# Side-chain changes in an antibody against a TusA family sulfurtransferase

Our target is a sulfurtransferase TusA family protein from Pseudomonadota: MQIDKEIDARGLNCPLPLMKARKAIAEMQSGQVLRVVATDSASMRDFLAYARQAGHEMLEQQNVGREYIHVLRCR

Our starting binder is this antibody Fv: VH: QITLKESGPTLVKPTQTLTLTCTFSGFSLDDGLVAVSWIRQPPGKALEWLASIFIGDHKDYNPSLKSRLTVTKDTSKNQVVLTMTNMDPVDTATYYCARADSLILDYWGQGTLVTVSS VL: DIQMTQSPSSLSTSVGDRVTITCRASQDIYKFVAWYQQKPGKAPKLLIYDTSNQQSGVASRFSGSGSGTDFTFTISSLQPEDVATYFCQQTLSSLLTFGQGTKLEIK

Backbone model:
Amino acid sequence: MQIDKEIDARGLNCPLPLMKARKAIAEMQSGQVLRVVATDSASMRDFLAYARQAGHEMLEQQNVGREYIHVLRCR
Amino acid sequence: QITLKESGPTLVKPTQTLTLTCTFSGFSLDDGLVAVSWIRQPPGKALEWLASIFIGDHKDYNPSLKSRLTVTKDTSKNQVVLTMTNMDPVDTATYYCARADSLILDYWGQGTLVTVSS
Amino acid sequence: DIQMTQSPSSLSTSVGDRVTITCRASQDIYKFVAWYQQKPGKAPKLLIYDTSNQQSGVASRFSGSGSGTDFTFTISSLQPEDVATYFCQQTLSSLLTFGQGTKLEIK
């Protein structure tokens, strides 16, 4: 899977990972893929809810060690 | 159905502390981009944002008023409380609470006029 | 802080006219602007978000456009019930800021 943009949201707590992702997606085109790395466990619920509300496709979510990885396709 | 309502005193004296309560229903502070925000509007003037509170107790304050503001929540009562210290006649305004979703204020309370005078 | 400069401050026009109100942000806010209508004695009501998305239940004559720093709110054909004050708001920063408002009246 090709990642068009990756952002680092480690060390950020709710709502800051989502705010950073919102800004990143605004710079991207429809169909492009964003990867977010976070450390706040709330990001698992938050990114699912955000993707659904904004119409983005959640391609992948995983927990690797202390990190939470979110991969979204922009609407 | 989402509703918000402001309650508290309508008249305060200069130097007193204002405490306002926002009671809301139809939503919870359980999404990372959902917040309750406080906004005021002096009669005939522009809106001025005061504070917001999110899930997990993240709070933002208007930098020009930060030293005077405290926002807290009681999730068991669906309430958010704003405290503003050292009130002055220039703080006379209608005070609103509103739901912010992705920082968009999509539902507002009716507002409460707070008059600051001797 | 992100400053929102709204113009004009007031506007008087006729029923059926096209109304245009503008906001300029002090920095790039991408698409992150909302527009509100406030009738006398009432709380603001959300009309438009994310530049051009119409809130549910809002009449089709209300629209928005723009990007970056320059944004436009339009009423395609003014109706008597549209007499109100209109505000823009940036929705990029959690330190919320509003335009100063545009008071719309009918001649």

The site is mostly helical. The target offers a hydrophobic patch at L18 and M19, beside the loop residues C14 and P15, with charged residues such as R22, K23, E27, R45 and D46 nearby. The antibody's VH covers the patch, while its VL lies along the helix from R22 to E27.

Antibody residues carry a VH or VL label, and numbering runs sequentially along each chain. Every structure and binding outcome here is a computed prediction, with nothing measured in the lab. We compare each variant with the incumbent, the best design so far.

## VL L92Y

Should the binder carry VL L92Y, its predicted affinity holds steady. In CDR-L3, leucine rests against target K23, and tyrosine does the same. Either can presumably cover the lysine's hydrocarbon stem, and the ring finds no new partner. The starting design remains the incumbent.

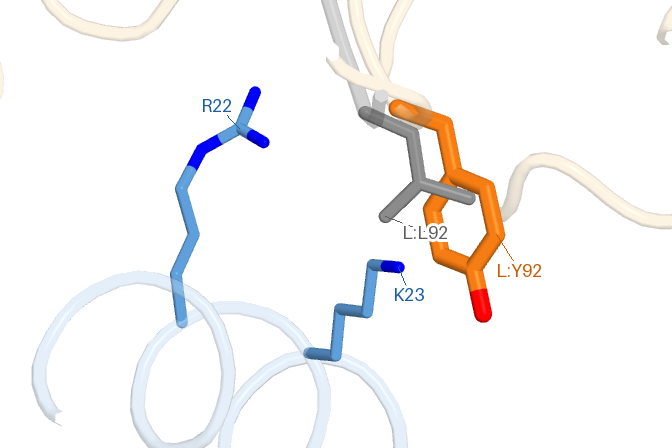
VL L92Y beside target R22 and K23, with the old side chain gray, the new one orange and target residues blue. Throughout, dashed lines are the polar contacts of just the one model drawn; a bond that most other predictions lack is treated as absent in the text.

## VL Y30F and VL L92F

Swap in VL Y30F and VL L92F, and the binder ends up far weaker in the prediction. In the incumbent, the CDR-L1 tyrosine lies against target K23, A26 and E27 and hydrogen-bonds to E27, while the leucine touches K23. The variant cannot be placed reliably on the target, so contacts cannot explain the loss or assign it to either change. We keep neither.

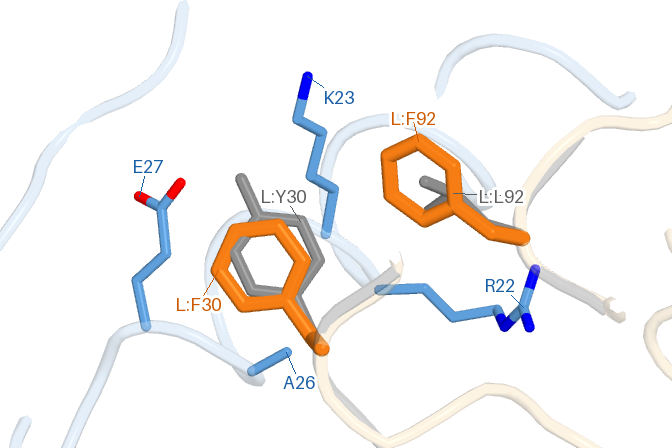
VL Y30F and VL L92F, laid onto the incumbent's pose near target R22, K23, A26 and E27.

## VH D31A

When VH D31A is introduced, predicted binding improves greatly. The CDR-H1 aspartate only grazes target A49 and Q53, whereas alanine settles against R45. Across the interface, VL T91 gains a hydrogen bond to target R22. Perhaps shedding a poorly paired charge near target D46 lets the loop sit more comfortably. This becomes the incumbent.

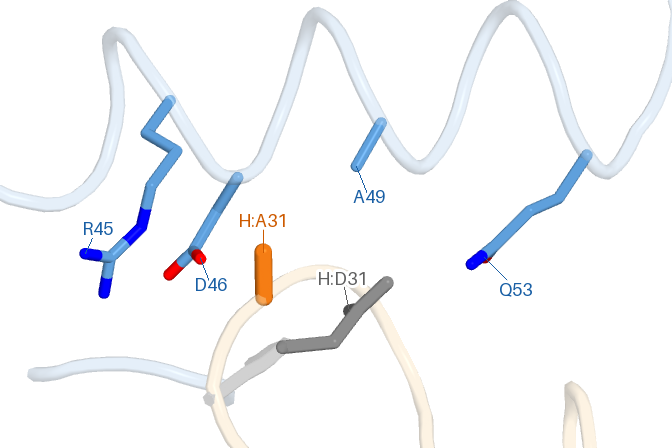
VH D31A with target R45, D46, A49 and Q53.

## VH I55V

The predicted effect of VH I55V on binding is positive. In CDR-H2, isoleucine contacts target C14 and P15, while valine, one carbon smaller, keeps only C14. Notice that touching less can be better: the smaller branch may fit more easily against the target loop. We carry valine forward.

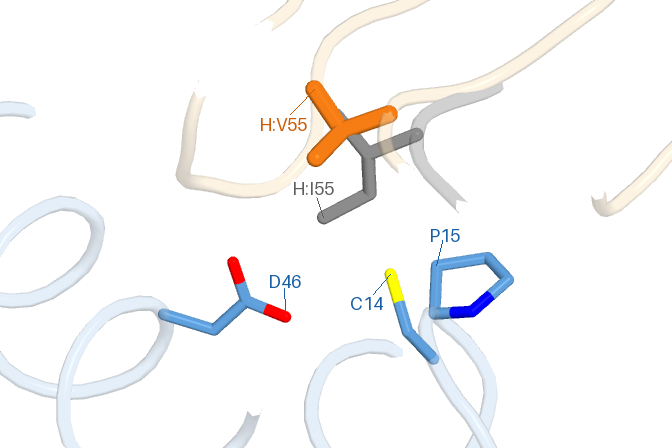
VH I55V near target C14, P15 and D46.

## VH L33N

If you make VH L33N, computed binding goes down sharply. This CDR-H1 leucine spans target P15, L18 and M19, and asparagine reaches only L18. A polar amide is probably a poor cover for such a greasy patch, so leucine stays.

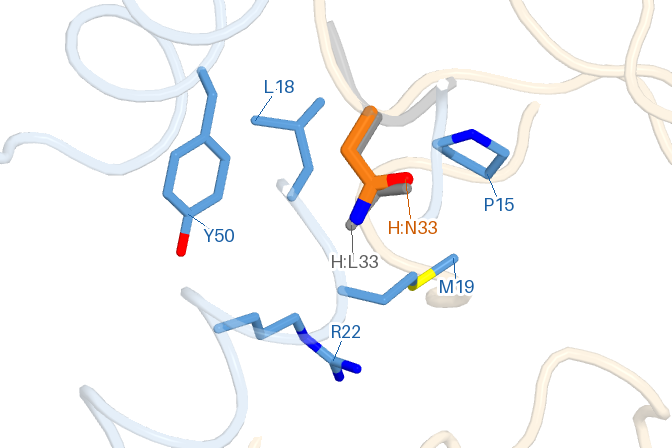
VH L33N among target P15, L18, M19, R22 and Y50.

## VH D30S and VH H58E

Should the binder carry VH D30S and VH H58E, its predicted affinity falls steeply. In CDR-H1, serine keeps the backbone hydrogen bond to target R45 but gives up aspartate's salt bridge. In CDR-H2, glutamate touches target P15 as histidine does, setting a negative charge against a nonpolar ring. VL S94 also loses contact with target M19. Either change could be responsible, and both are dropped.

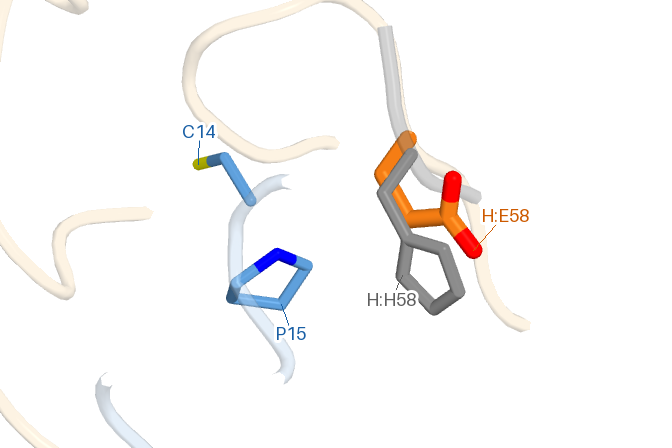
VH H58E beside target C14 and P15.

## VH S102F

Swap in VH S102F and you get a weaker predicted binder. The CDR-H3 serine lies against target R22 and makes a backbone hydrogen bond to it. Phenylalanine keeps both and adds target Y50, Q53 and A54, while VH L103 picks up M19.

But VH G32 loses its backbone hydrogen bond to target D46, and VL S94 leaves M19. The ring seems to gain its contacts by disturbing others. Serine stays.

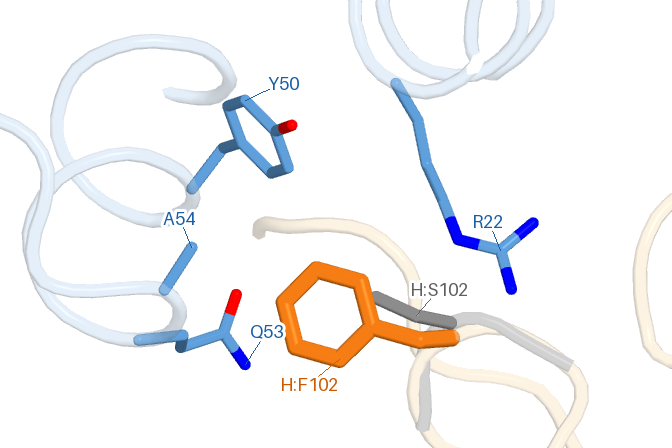
VH S102F with target R22, Y50, Q53 and A54.

## VH G32L

The effect of VH G32L on modelled binding is strongly negative. In CDR-H1, glycine's backbone hydrogen bond to target D46 gives way to packing against L18, D46, A49 and Y50. Although VH H58 gains target L16, VH A31 loses R45, VH L33 loses P15, and VL T91 loses a hydrogen bond to R22. The added bulk probably unseats the loop, and we keep glycine.

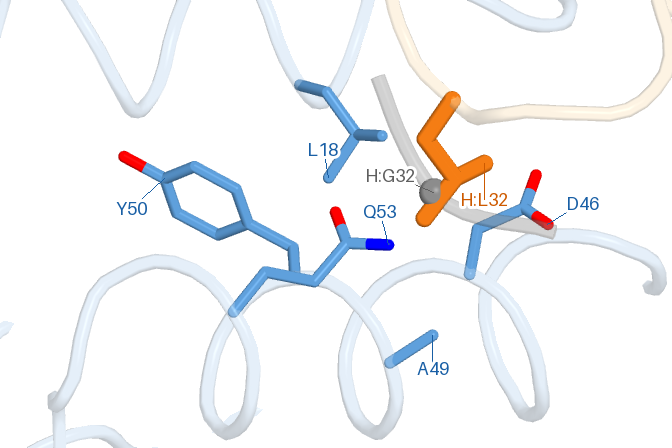
VH G32L among target L18, D46, A49, Y50 and Q53.

## VH D30E

If you make VH D30E, predicted binding stays put. The longer acid keeps the backbone hydrogen bond to target R45 but loses the salt bridge. That bridge therefore looks dispensable, and its loss alone is unlikely to explain the earlier result with VH D30S and VH H58E. The incumbent stands.

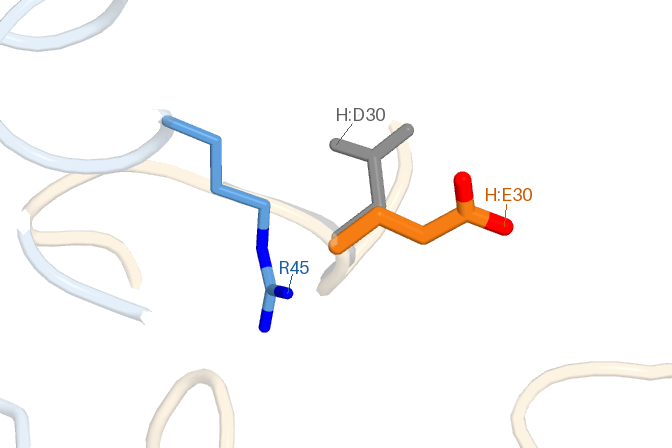
VH D30E beside target R45.

## VL Y30N and VL L92Y

Should the binder carry VL Y30N and VL L92Y, its affinity is expected to rise. VL Y30 contacts target K23 and E27 and hydrogen-bonds to E27, while asparagine merely brushes A26 and E27. At VL 92, either residue rests on target K23.

These contacts do not explain the gain. VL L92Y alone is neutral in the starting design, which hints at a role for asparagine or the pairing, though the background now differs. Both changes enter the incumbent.

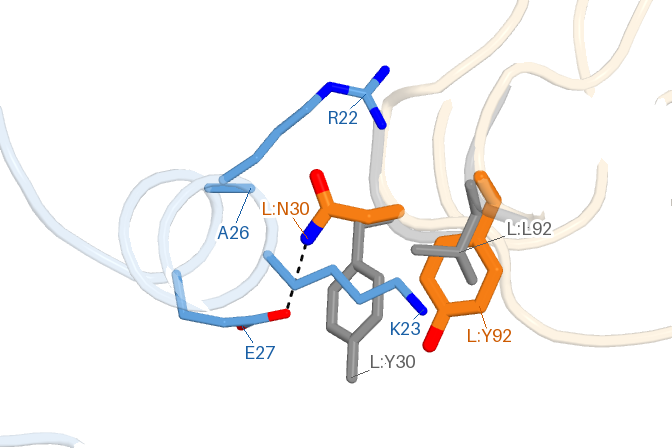
VL Y30N and VL L92Y along target R22, K23, A26 and E27.

## VH L33Y and VL N30Y

Swap in VH L33Y and VL N30Y, and the modelled binder ends up weaker. At VH 33, tyrosine keeps target P15, L18 and M19 but trades Y50 for R22. At VL 30, tyrosine turns a glancing approach to target A26 and E27 into packing. Meanwhile VL S94 loses target M19. We cannot separate the two changes, and neither is retained.

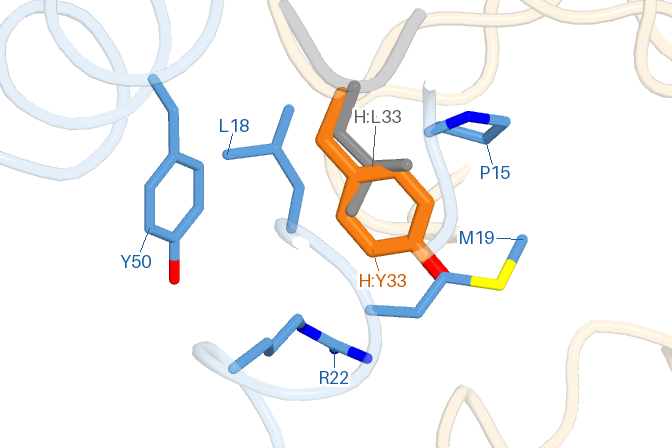
VH L33Y with target P15, L18, M19, R22 and Y50.

## VH G32R

When VH G32R goes into the incumbent, predicted binding declines severely. Arginine presses against target L18 and D46 without forming a salt bridge, and glycine's backbone hydrogen bond disappears. VH H58 gains target L16, but VH D30 and VH A31 lose their hold on R45, and VH V55 leaves C14. As with leucine, lack of room is the likely problem. Glycine stays.

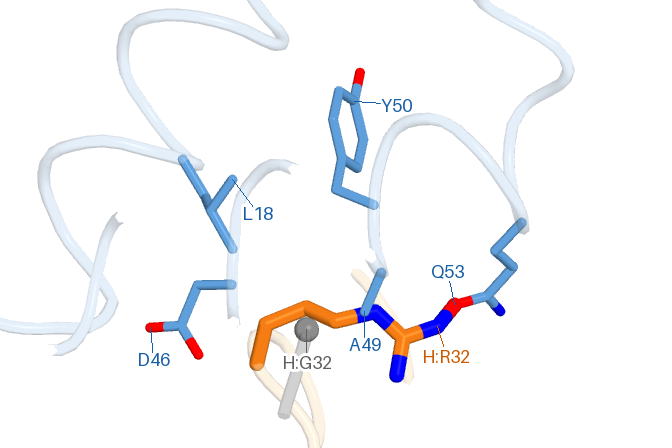
VH G32R near target L18, D46, A49, Y50 and Q53.

## VH V55Y

The computed effect of VH V55Y on binding is negative. Tyrosine keeps valine's contact with target C14, extends to R45 and D46, and hydrogen-bonds to R45. Even so, valine outperforms it, as it does isoleucine, suggesting that a compact fit matters more here than reach. We keep valine.

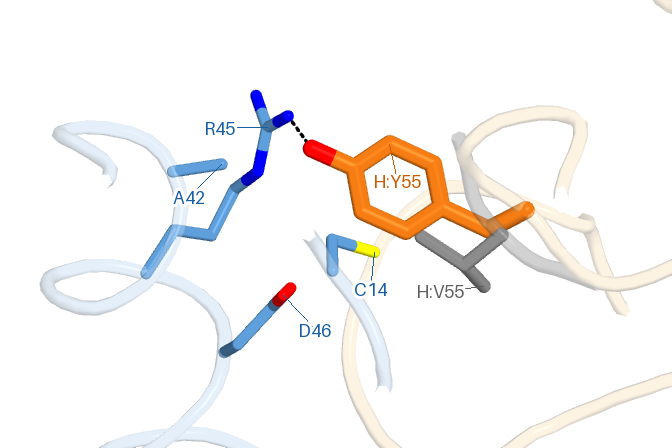
VH V55Y with target C14, A42, R45 and D46.

## VH D30F and VL F32N

If you make VH D30F and VL F32N, predicted binding goes far down. In the incumbent, VH D30 has a backbone hydrogen bond to target R45, and VL F32, in CDR-L1, covers target R22 and A26. No trustworthy pose emerges for the variant. Removing one ring or adding the other could be costly, but we cannot tell which. Both changes are set aside.

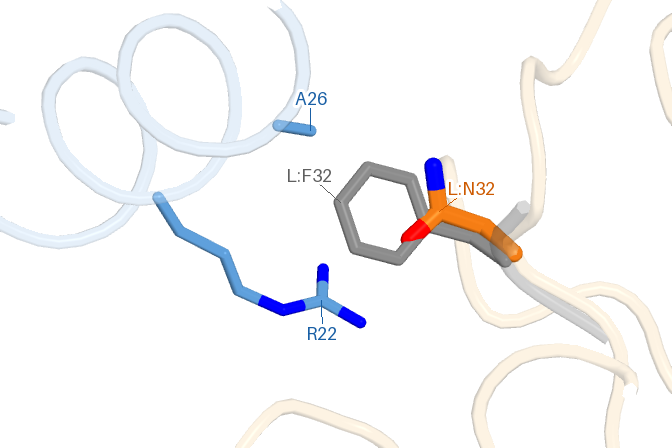
VL F32N, laid onto the incumbent's pose beside target R22 and A26.

## VL T91N

Should the binder carry VL T91N, its computed affinity holds about level. This CDR-L3 position keeps its backbone hydrogen bond to target R22 and loses threonine's additional one. Packing against R22 passes from VH S102 to VH L103, so the arginine apparently remains adequately held. The incumbent keeps threonine.

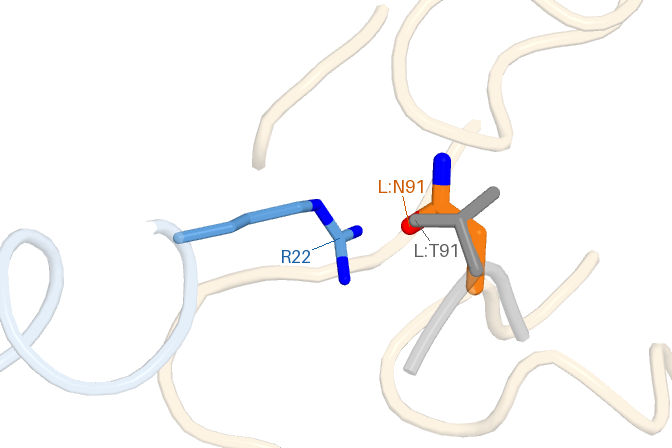
VL T91N next to target R22.

## VH F54W

Swap in VH F54W and the variant is predicted to bind much like the incumbent. Both rings reach from CDR-H2 to target P15 and M19. Phenylalanine seems to supply enough aromatic surface already, and it stays.

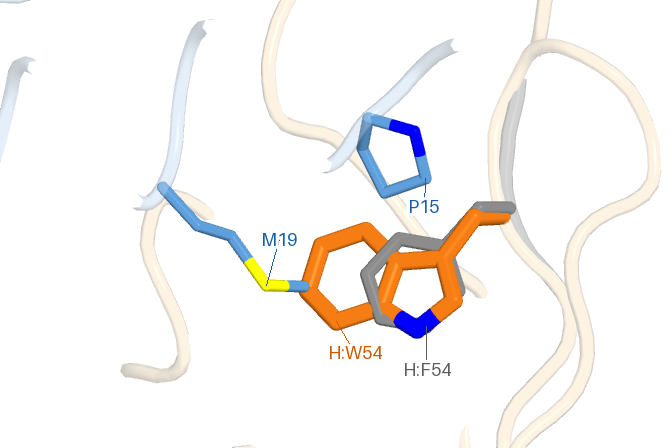
VH F54W with target P15 and M19.

## VH G56D

When VH G56D is introduced, modelled binding declines. The CDR-H2 glycine scarcely reaches target C14. Aspartate contacts it and forms a salt bridge with target R45, but also approaches the acidic D40 and D46, while VH V55 loses C14. Repulsion and disturbed packing plausibly outweigh the bridge, so glycine remains.

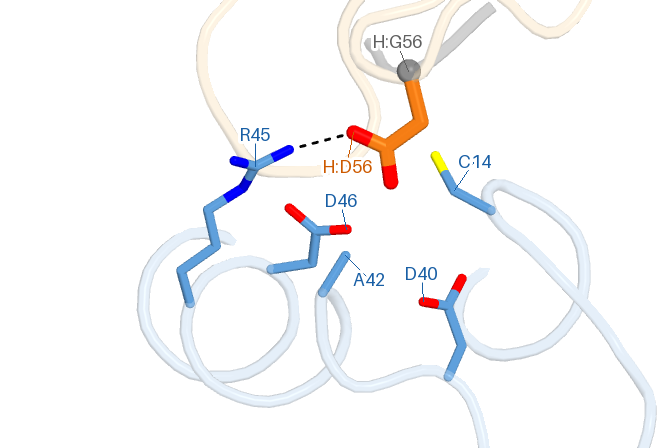
VH G56D among target C14, D40, A42, R45 and D46.

## VH D31A, VH I55V, VL Y30N and VL L92Y together

The best design overall carries these four changes, and its predicted binding is far better than the start's, with a confidently modelled interface.

Here is its sequence: VH: QITLKESGPTLVKPTQTLTLTCTFSGFSLDAGLVAVSWIRQPPGKALEWLASIFVGDHKDYNPSLKSRLTVTKDTSKNQVVLTMTNMDPVDTATYYCARADSLILDYWGQGTLVTVSS VL: DIQMTQSPSSLSTSVGDRVTITCRASQDINKFVAWYQQKPGKAPKLLIYDTSNQQSGVASRFSGSGSGTDFTFTISSLQPEDVATYFCQQTYSSLLTFGQGTKLEIK

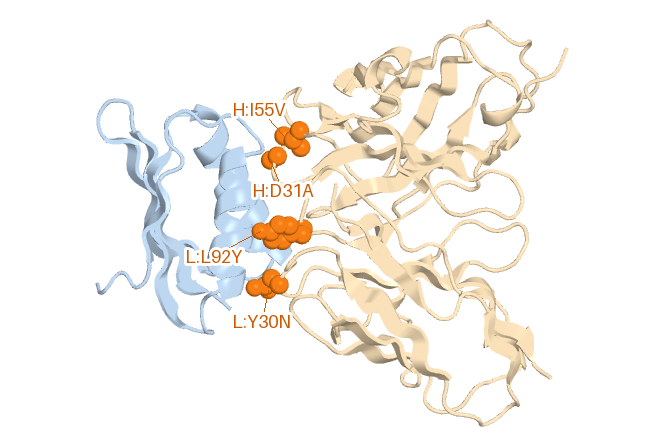
The whole final complex, with the target pale blue, the binder pale orange and side chains that differ from the start as orange spheres.

So what does this target want? Over its hydrophobic patch and neighboring loop, the predictions favor leucine at VH 33, either aromatic tried at VH 54, and a compact valine at VH 55. Beside target R45 and D46, they favor small residues: alanine at VH 31 and glycine at VH 32, with its backbone hydrogen bond. Either acid serves at VH 30.

Target R22 is held by VH S102, VL F32 and VL T91. Serine is preferred to phenylalanine at VH 102, while VL 91 also accepts asparagine. Along the same helix, the favored pairing is asparagine at VL 30 with tyrosine at VL 92.

The predictions argue against bulk at VH 32, 55 and 102, a polar amide at VH 33, and aspartate at VH 31 or 56. Above all, they favor preserving the close fit of these loops over reaching for extra contacts.